This site asks a binder to satisfy opposite charges on the same surface. A helix presents acidic side chains, while a nearby loop presents a lysine and a tyrosine. Covering such groups strips water from them, a cost that has to be repaid with well-placed polar partners.

The target is a DUF4143 domain-containing protein from Bacteroidota: MENLISSLPDGVTPWFYRTAAGAEIDLVIEVNARKKIAIEIKRSLSPSTSKGFAIGSEDVGATDCFIVYPHRERFALNKYTSAIPLLDMMKELRNIRSS

The starting binder is an antibody Fv: VH: DVQLQESGPGLVKPSQSLSLTCTVTGYSITSISYWNWIRQFPGNELEWMGYISYDGDIYYNPSLKSRISITRDTSKNQFFLQLNPVTTEDTATYYCARDDIRKRIIAYWGQGTLVTVSA VL: DIKMTQSPSLMSASPGEKVTMTCSASSSIELVYWYQQKPRSSPKPWIYLTDRLLSGVPARFSGSGSGTSYSLTISSMEAEDAATYYCQQNSRNPETFGAGTKLEIK

Folding the sequences together gives this model.
């Protein structure tokens, strides 16, 4: 978590999101009026999306979703969500201010 | 008022190429969303064929292997389907469609265009 | 690929009857989506995120399920509900649809 937050450009404020109904997003980042990133962190070597993450992503209006996991490969789980290594996610976050 | 309209030849011979255009009005294809091709066979079964994203990323259904190509022309606000070569099993109604990215559902469908593959 | 199996393929109901149709996934998925299609029309989005109704969908419709088993329920059949209903998953590429349940009015 701290490595991801420290990768954010100045002026970008992260959030977390949780509901009693089980929606959970570890990190929400508003890039601009039209782009919002949702991140879930998992320890599984075979990451999958969860119902709570998908529902939470709709609730917050996320446009780009990532599952950070402890492997080397970045790949698309589906249209909306990619599995991504921690270092690759940190690189993505450092570059979010580039138009 | 997002509108999608499919266009192209309604009859194609086997072993030739099927080419369709989706013309989009009321929404830019470079705005955040996903642009799909879906087809419906004469028995009413639906097959998702693939997409091109708002930033040009592409995914093809593996069932279509190297036969499918999806491209776009952002200056005309159009995206395209090419299927080559075709057989009579490719006879279907072809839809272009846009996601509602927040709801994650294919929300805006064209009217569909029937393509018959026949000798 | 995740195969979506809908049952029954065809059913009839009288006005006022409760209708339930099912959609099974070949492996566990998170969420399911439903579309309504009437003859000579495109599919319409109907239910998203398993149990949320699209705007304009009558409250008599509901969705439920988890894992590999999902359902669409109409609490009281009306003539306008006669249509074909498709379930869909987009949890894993490629996205896949069920073969549909055709619902007729008696």
């Amino acid at each position: 978590m701290e490595n991801l937050i420290s990768s954010l450009p100045d002026g970008v404020t992260p959030w977390f999101y949780r509901t009693a109904a089980g929606a959970e997003i570890d990190l929400v980042i508003e890039v601009n009026a039209r782009k919002k990133i949702a991140i879930e962190i998992k320890r599984s070597l075979s990451p999958s999306t969860s119902k709570g993450f998908a529902i939470g992503s709709e609730d917050v209006g996320a446009t780009d979703c990532f599952i950070v996991y402890p492997h080397r490969e970045r790949f698309a789980l589906n249209k909306y969500t990619s599995a991504i290594p921690l270092l690759d996610m940190m690189k993505e976050l450092r570059n979010i201010r580039s138009s | 008022d997002v509108q999608l309209q499919e266009s192209g030849p309604g009859l194609v011979k086997p072993s030739q190429s099927l080419s369709l255009t989706c013309t989009v009005t009321g929404y830019s294809i470079t705005s955040i969303s996903y642009w799909n091709w879906i087809r419906q066979f004469p028995g009413n079964e639906l097959e998702w064929m693939g997409y091109i994203s708002y930033d040009g990323d592409i995914y093809y259904n593996p069932s279509l292997k190297s036969r499918i190509s999806i491209t776009r022309d952002t200056s005309k606000n159009q995206f395209f389907l090419q299927l080559n070569p075709v057989t009579t099993e490719d006879t279907a109604t072809y839809y272009c469609a846009r996601d509602d990215i927040r709801k994650r559902i294919i929300a805006y469908w064209g009217q569909g265009t029937l393509v018959t593959v026949s000798a | 690929d995740i195969k979506m199996t809908q049952s029954p393929s065809l059913m009839s109901a009288s006005p006022g009857e409760k209708v339930t149709m099912t959609c099974s996934a070949s492996s566990s998925i998170e969420l399911v989506y439903w579309y309504q299609q009437k003859p000579r029309s495109s599919p319409k989005p109907w239910i998203y995120l398993t149990d949320r109704l699209l705007s304009g969908v009558p409250a008599r419709f509901s969705g439920s399920g988890s894992g590999t088993s999902y359902s669409l329920t109409i609490s009281s059949m009306e003539a306008e509900d006669a249509a074909t209903y498709y379930c869909q998953q987009n949890s894993r590429n490629p996205e896949t649809f069920g073969a549909g349940t055709k619902l007729e009015i008696k």

Nothing here rests on a binding experiment; structures and outcomes alike are computed. Numbering is sequential along each chain. Binder residues carry the label VH or VL, and unlabelled residues belong to the target.

At the start, VH D99 and VL E95 form salt bridges with K79, and VL R52 pairs with E58 and D59. Each mutant is built on and compared with the baseline, the best design so far.

## Mutant 1: VH R104I

With VH R104I, predicted affinity is much lower, and the baseline stands. The arginine, in CDR-H3, rests against Y80, whereas the isoleucine cannot be placed reliably. A short, branched side chain may suit this loop poorly, but the uncertain structure leaves the cause open.

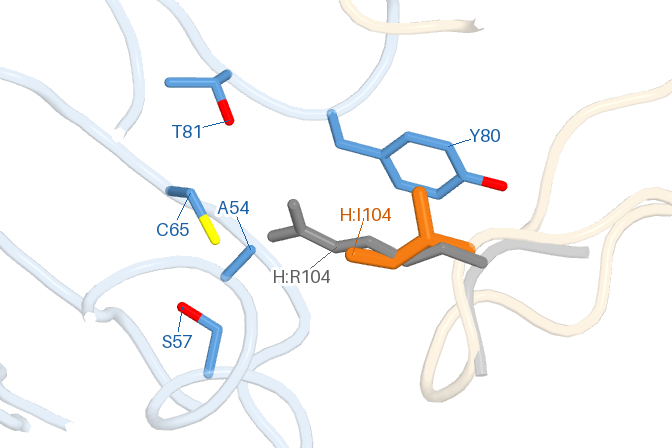
VH R104I, with the old side chain gray, the new one orange, and target residues A54, S57, C65, Y80 and T81 blue. Throughout, dashed lines are the polar contacts of just the one model drawn; the discussion ignores those that don't recur across predictions.

## Mutant 2: VL D51S

VL D51S leaves predicted affinity about the same and is not kept. Neither aspartate nor serine at this CDR-L2 position touches the target consistently. Elsewhere, VH R104 gains contact with A54, to no evident benefit.

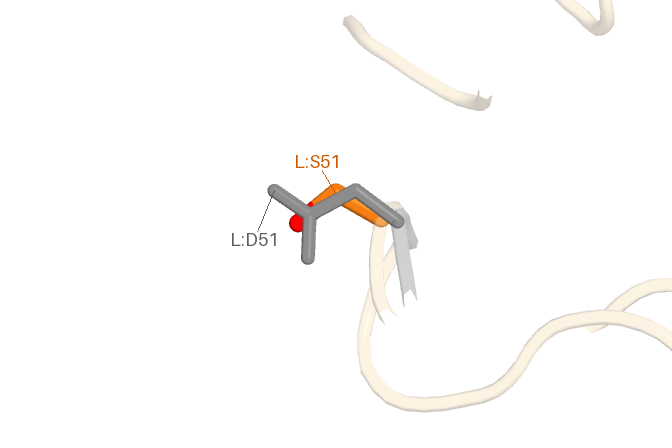
VL D51S, with no target residue near enough to draw.

## Mutant 3: VH Y34H

Predicted affinity increases with VH Y34H, which becomes the baseline. Like tyrosine, histidine at this CDR-H1 position lies against K79 and Y80 and hydrogen-bonds to the K79 backbone. The differences appear nearby: VH D99 now packs against Y80, and VH R104 touches A54 and makes a backbone hydrogen bond to Y80. The smaller ring may let CDR-H3 settle closer.

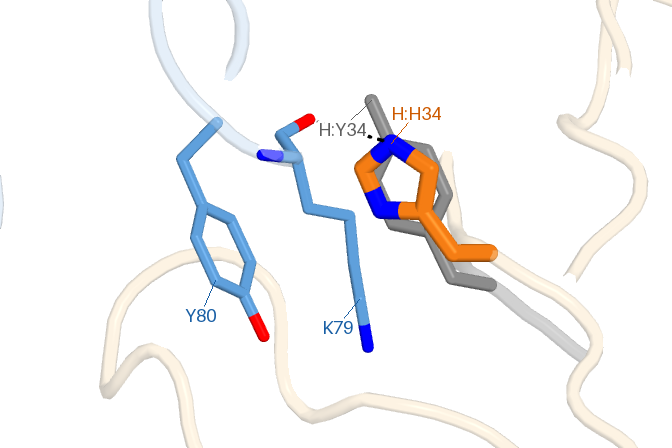
VH Y34H beside target K79 and Y80.

## Mutant 4: VL E30Q

VL E30Q makes little difference to predicted affinity, so glutamate stays. In CDR-L1, it hydrogen-bonds to T49 and lies along T49, S50 and K51. Glutamine bonds to the T49 backbone and still touches S50 and K51, suggesting that the negative charge is dispensable despite the neighbouring lysine.

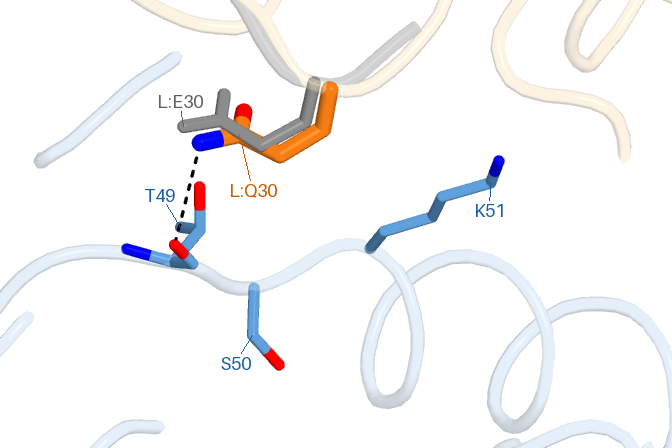
VL E30Q with target T49, S50 and K51.

## Mutant 5: VL N93E

Predicted affinity is essentially unchanged by VL N93E, and the mutation is set aside. Glutamate preserves this CDR-L3 position's contact with N78 and adds a hydrogen bond to the K79 backbone. That bond may only repay the cost of taking the group out of water.

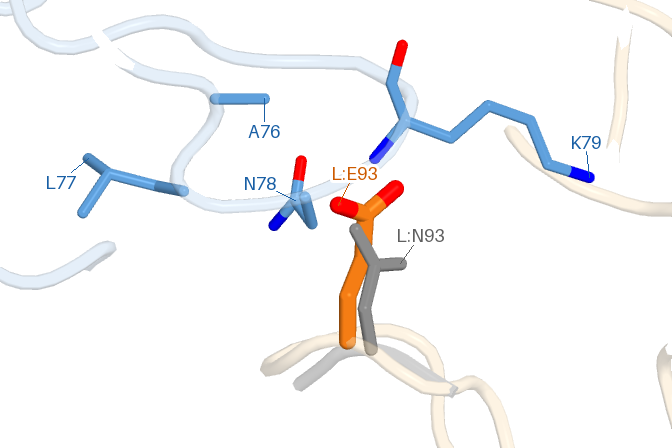
VL N93E near target A76, L77, N78 and K79.

## Mutant 6: VH R102P

VH R102P is expected to help and joins the baseline. The CDR-H3 arginine touches only G61; proline touches E58 as well, and VH K103 also comes against E58. VL N93 gains a hydrogen bond to the K79 backbone, although VH H34 loses its own and VL Y48 loses its bond to E58. Proline restricts the backbone and may hold the loop in a shape that fits the helix.

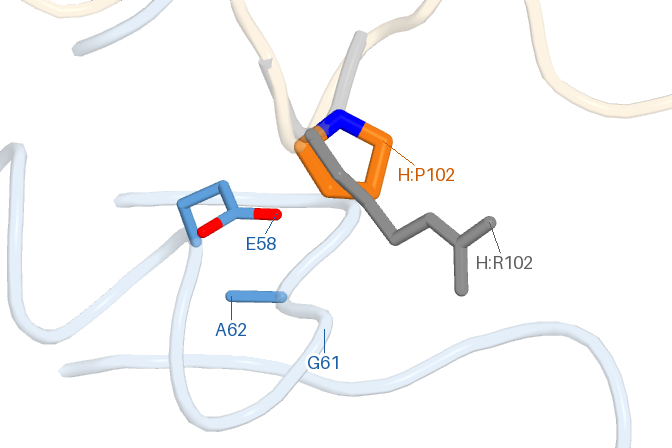
VH R102P with target E58, G61 and A62.

## Mutant 7: VH I106R

Predicted affinity decreases sharply with VH I106R, which is dropped. The CDR-H3 isoleucine only grazes K79, while arginine puts a positive charge close to it. VH D99 loses its hold on Y80, and VH P102 leaves E58. Repulsion from the lysine plausibly disturbs the loop.

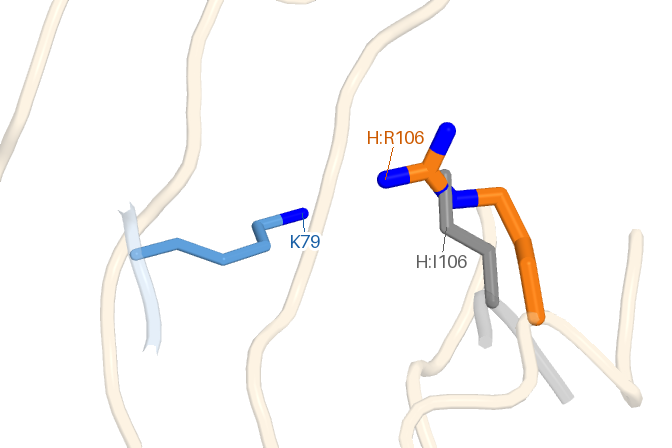
VH I106R beside target K79.

## Mutant 8: VL S91D and VL N93F

With VL S91D and VL N93F together, predicted affinity is higher, and both CDR-L3 mutations are carried forward. Aspartate retains serine's backbone hydrogen bond to N78 and adds a bond to T49, as VL E30 loses its bond there. Phenylalanine gives up asparagine's bond to the K79 backbone but lies against N78 and K79. The gain could come from the polar contact, the broader packing or both.

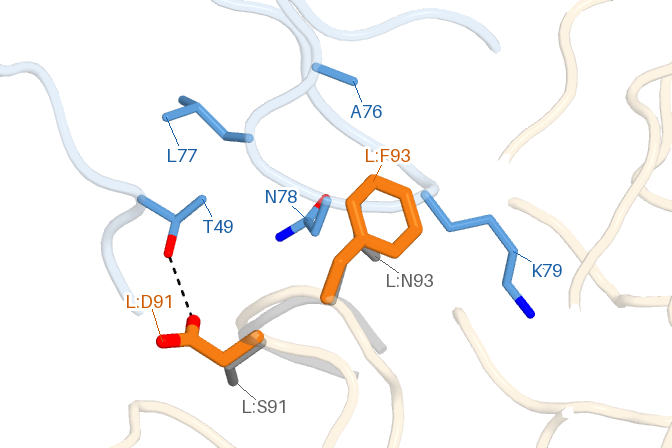
VL S91D and VL N93F with target T49, A76, L77, N78 and K79.

## Mutant 9: VH D99G and VL L49F

Combining VH D99G with VL L49F is expected to hurt, so neither is kept. In CDR-L2, phenylalanine extends leucine's contact with E58 to A54 and I55. In CDR-H3, glycine abandons the salt bridge to K79 and the hydrogen bond to Y80, while VL R52 separates from D59. These losses probably outweigh the added contacts, though the mutations cannot be judged separately.

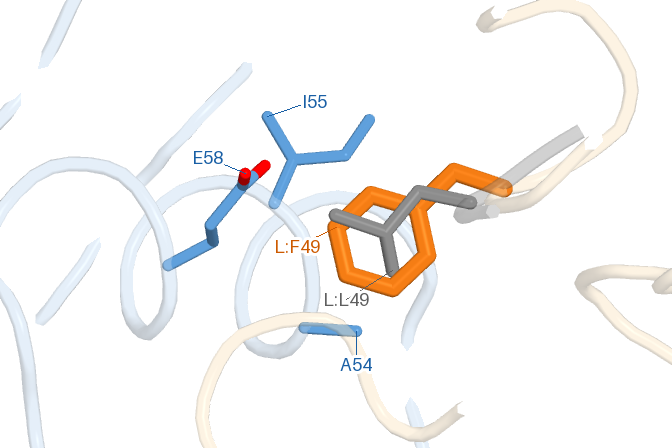
VL L49F with target A54, I55 and E58.

## Mutant 10: VH I106L and VL L49R

Predicted affinity is far lower for VH I106L with VL L49R, and the pair is discarded. VL R49 reaches I55 and turns leucine's contact with E58 into a salt bridge, but VL R52 loses its bridges to E58 and D59. The arginines may compete for the acidic patch. VH L106, like isoleucine, merely brushes K79, yet an effect on loop shape cannot be excluded.

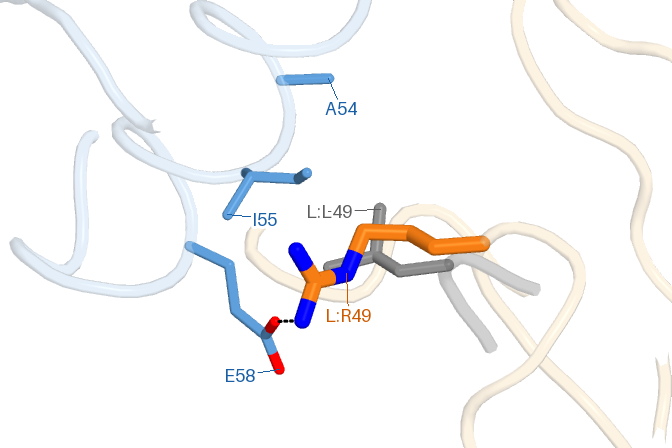
VL L49R with target A54, I55 and E58.

## Mutant 11: VL E30W

VL E30W is predicted to be neutral, and the baseline stands. Tryptophan keeps the contacts with S50 and K51, adds T49, and hydrogen-bonds to the backbone of T49 instead of K51. There seems to be room for a large ring, but no reward for it.

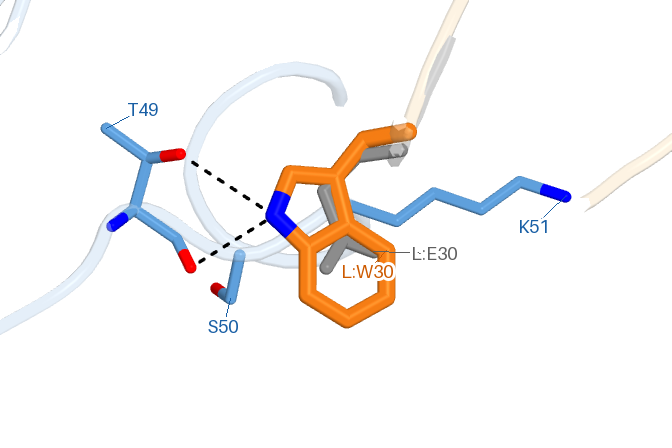
VL E30W along target T49, S50 and K51.

## Mutant 12: VH Y54D and VL E95P

Predicted affinity decreases when VH Y54D is paired with VL E95P, and both are dropped. The CDR-H2 tyrosine hydrogen-bonds to D64, whereas aspartate finds no lasting partner. In CDR-L3, proline removes the salt bridge to K79 and hardly reaches that residue; VL D91 also lets go of T49, and VL F93 of K79. Either mutation could be responsible.

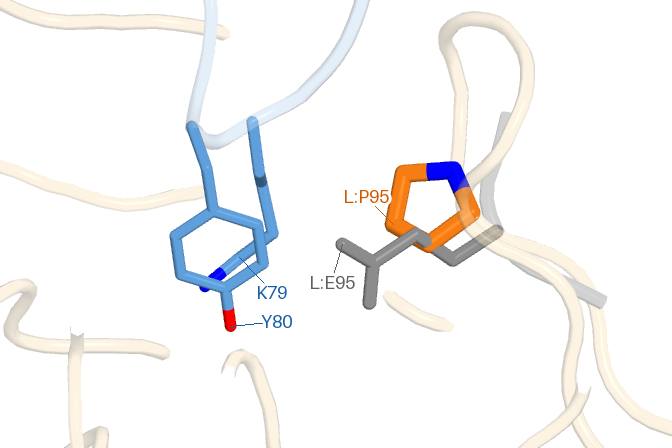
VL E95P near target K79 and Y80.

## Mutant 13: VL F93L

VL F93L barely moves predicted affinity, so phenylalanine remains. Leucine holds the contact with N78 but loses K79. An aromatic ring therefore appears optional here.

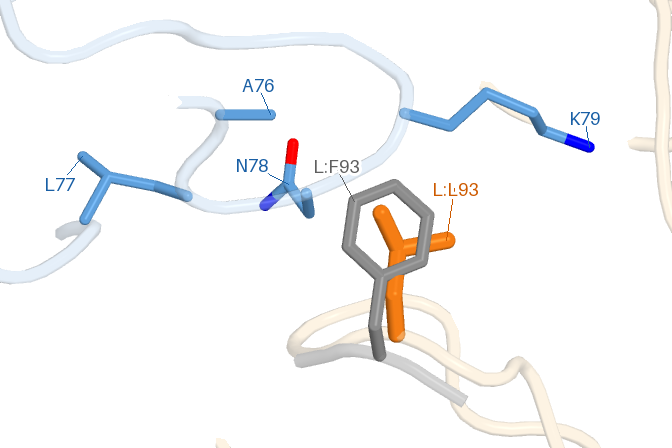
VL F93L near target A76, L77, N78 and K79.

## Mutant 14: VH N36R

VH N36R is expected to hurt and is not adopted. The CDR-H1 asparagine hydrogen-bonds to K79. Arginine bonds to Y80 instead and brings its positive charge beside K79, while VH I101 loses contact with Y80. As with VH I106R, repulsion is a likely explanation.

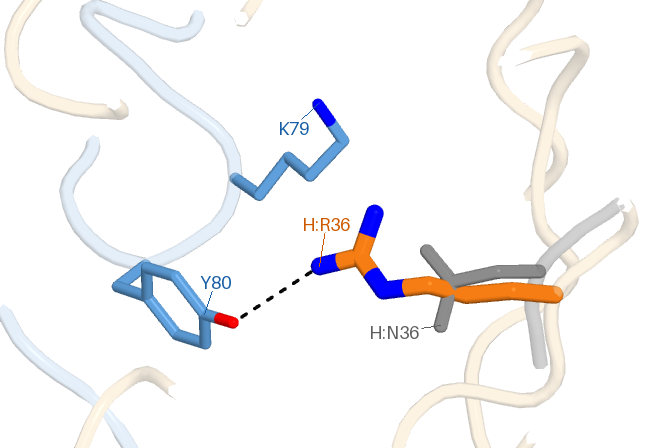
VH N36R beside target K79 and Y80.

## Mutant 15: VL E30Y

Predicted affinity holds roughly level with VL E30Y, and the baseline is unchanged. Like tryptophan, tyrosine covers T49, S50 and K51 and moves the hydrogen bond from the K51 backbone to that of T49. VL D91 loses its bond to T49, with no apparent net cost.

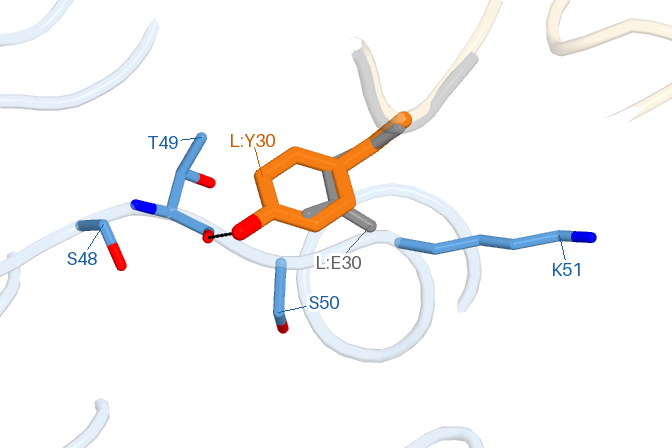
VL E30Y along target S48, T49, S50 and K51.

## Mutant 16: VL D91E

VL D91E is expected neither to help nor to hurt, so aspartate stays. The longer acid keeps the backbone hydrogen bond to N78 but loses the bond to T49. This suggests that the T49 bond alone does not explain the gain in mutant 8.

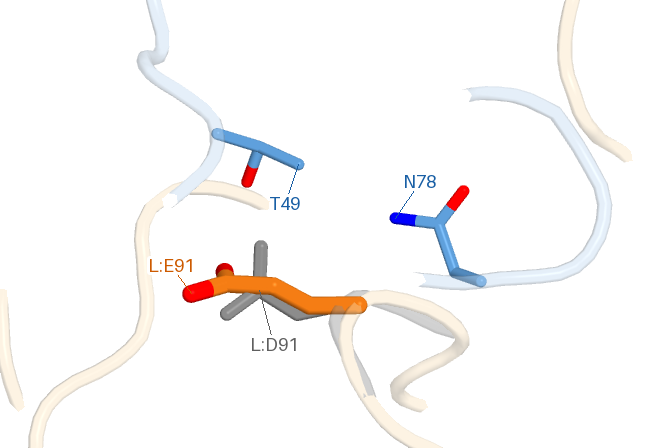
VL D91E with target T49 and N78.

## Mutant 17: VH Y51G

With VH Y51G, predicted affinity is about the same, and the mutation is not kept. The CDR-H2 tyrosine lies against K79, while glycine makes no stable contact. Other packing around K79 and Y80 loosens, and VL L31 gains I55. The contacts do not clearly explain why losing a whole ring is tolerated.

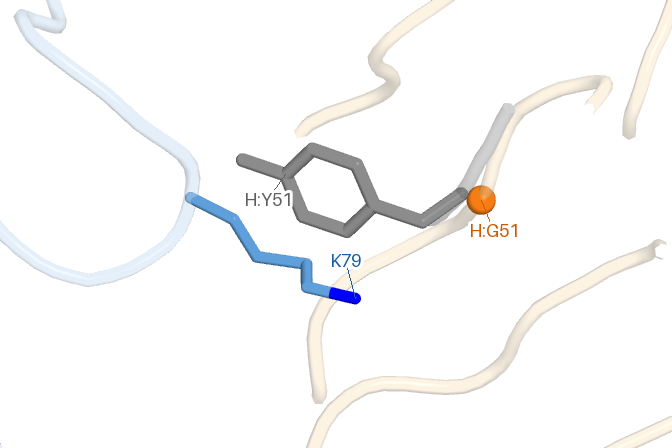
VH Y51G near target K79.

## What the predictions favor

The best design carries VH Y34H, VH R102P, VL S91D and VL N93F. Its predicted affinity is much higher than at the start, and its interface is modelled with confidence.

Its sequence is: VH: DVQLQESGPGLVKPSQSLSLTCTVTGYSITSISHWNWIRQFPGNELEWMGYISYDGDIYYNPSLKSRISITRDTSKNQFFLQLNPVTTEDTATYYCARDDIPKRIIAYWGQGTLVTVSA VL: DIKMTQSPSLMSASPGEKVTMTCSASSSIELVYWYQQKPRSSPKPWIYLTDRLLSGVPARFSGSGSGTSYSLTISSMEAEDAATYYCQQNDRFPETFGAGTKLEIK

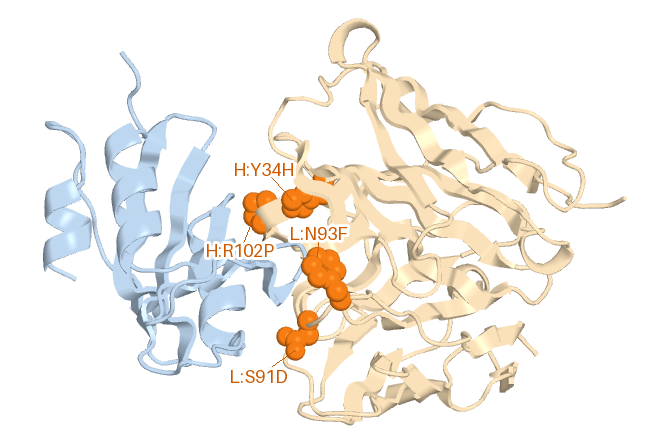
The final complex, with the target pale blue, the binder pale orange and the mutated side chains as orange spheres.

The predictions favor acidic and neutral polar partners around K79 and Y80: carboxylates at VH 99 and VL 95, asparagine at VH 36, and histidine over tyrosine at VH 34. They also favor keeping VH R104 against Y80 and VH Y54 near D64. At the acidic helix, they favor proline at VH 102, leucine at VL 49, and arginine at VL 52 to pair with E58 and D59. The evidence for VH 54, VH 99, VL 49, VL 52 and VL 95 is indirect, coming from double mutants.

Near N78, aspartate at VL 91 and phenylalanine at VL 93 are favored as a pair, though either can give way to glutamate or leucine, respectively. VL 30, VL 51 and VH 51 tolerate the substitutions tried. The changes to avoid are those that put positive charge beside K79, remove its acidic partners, swap VH R104 for isoleucine, or displace VL R52 from the helix.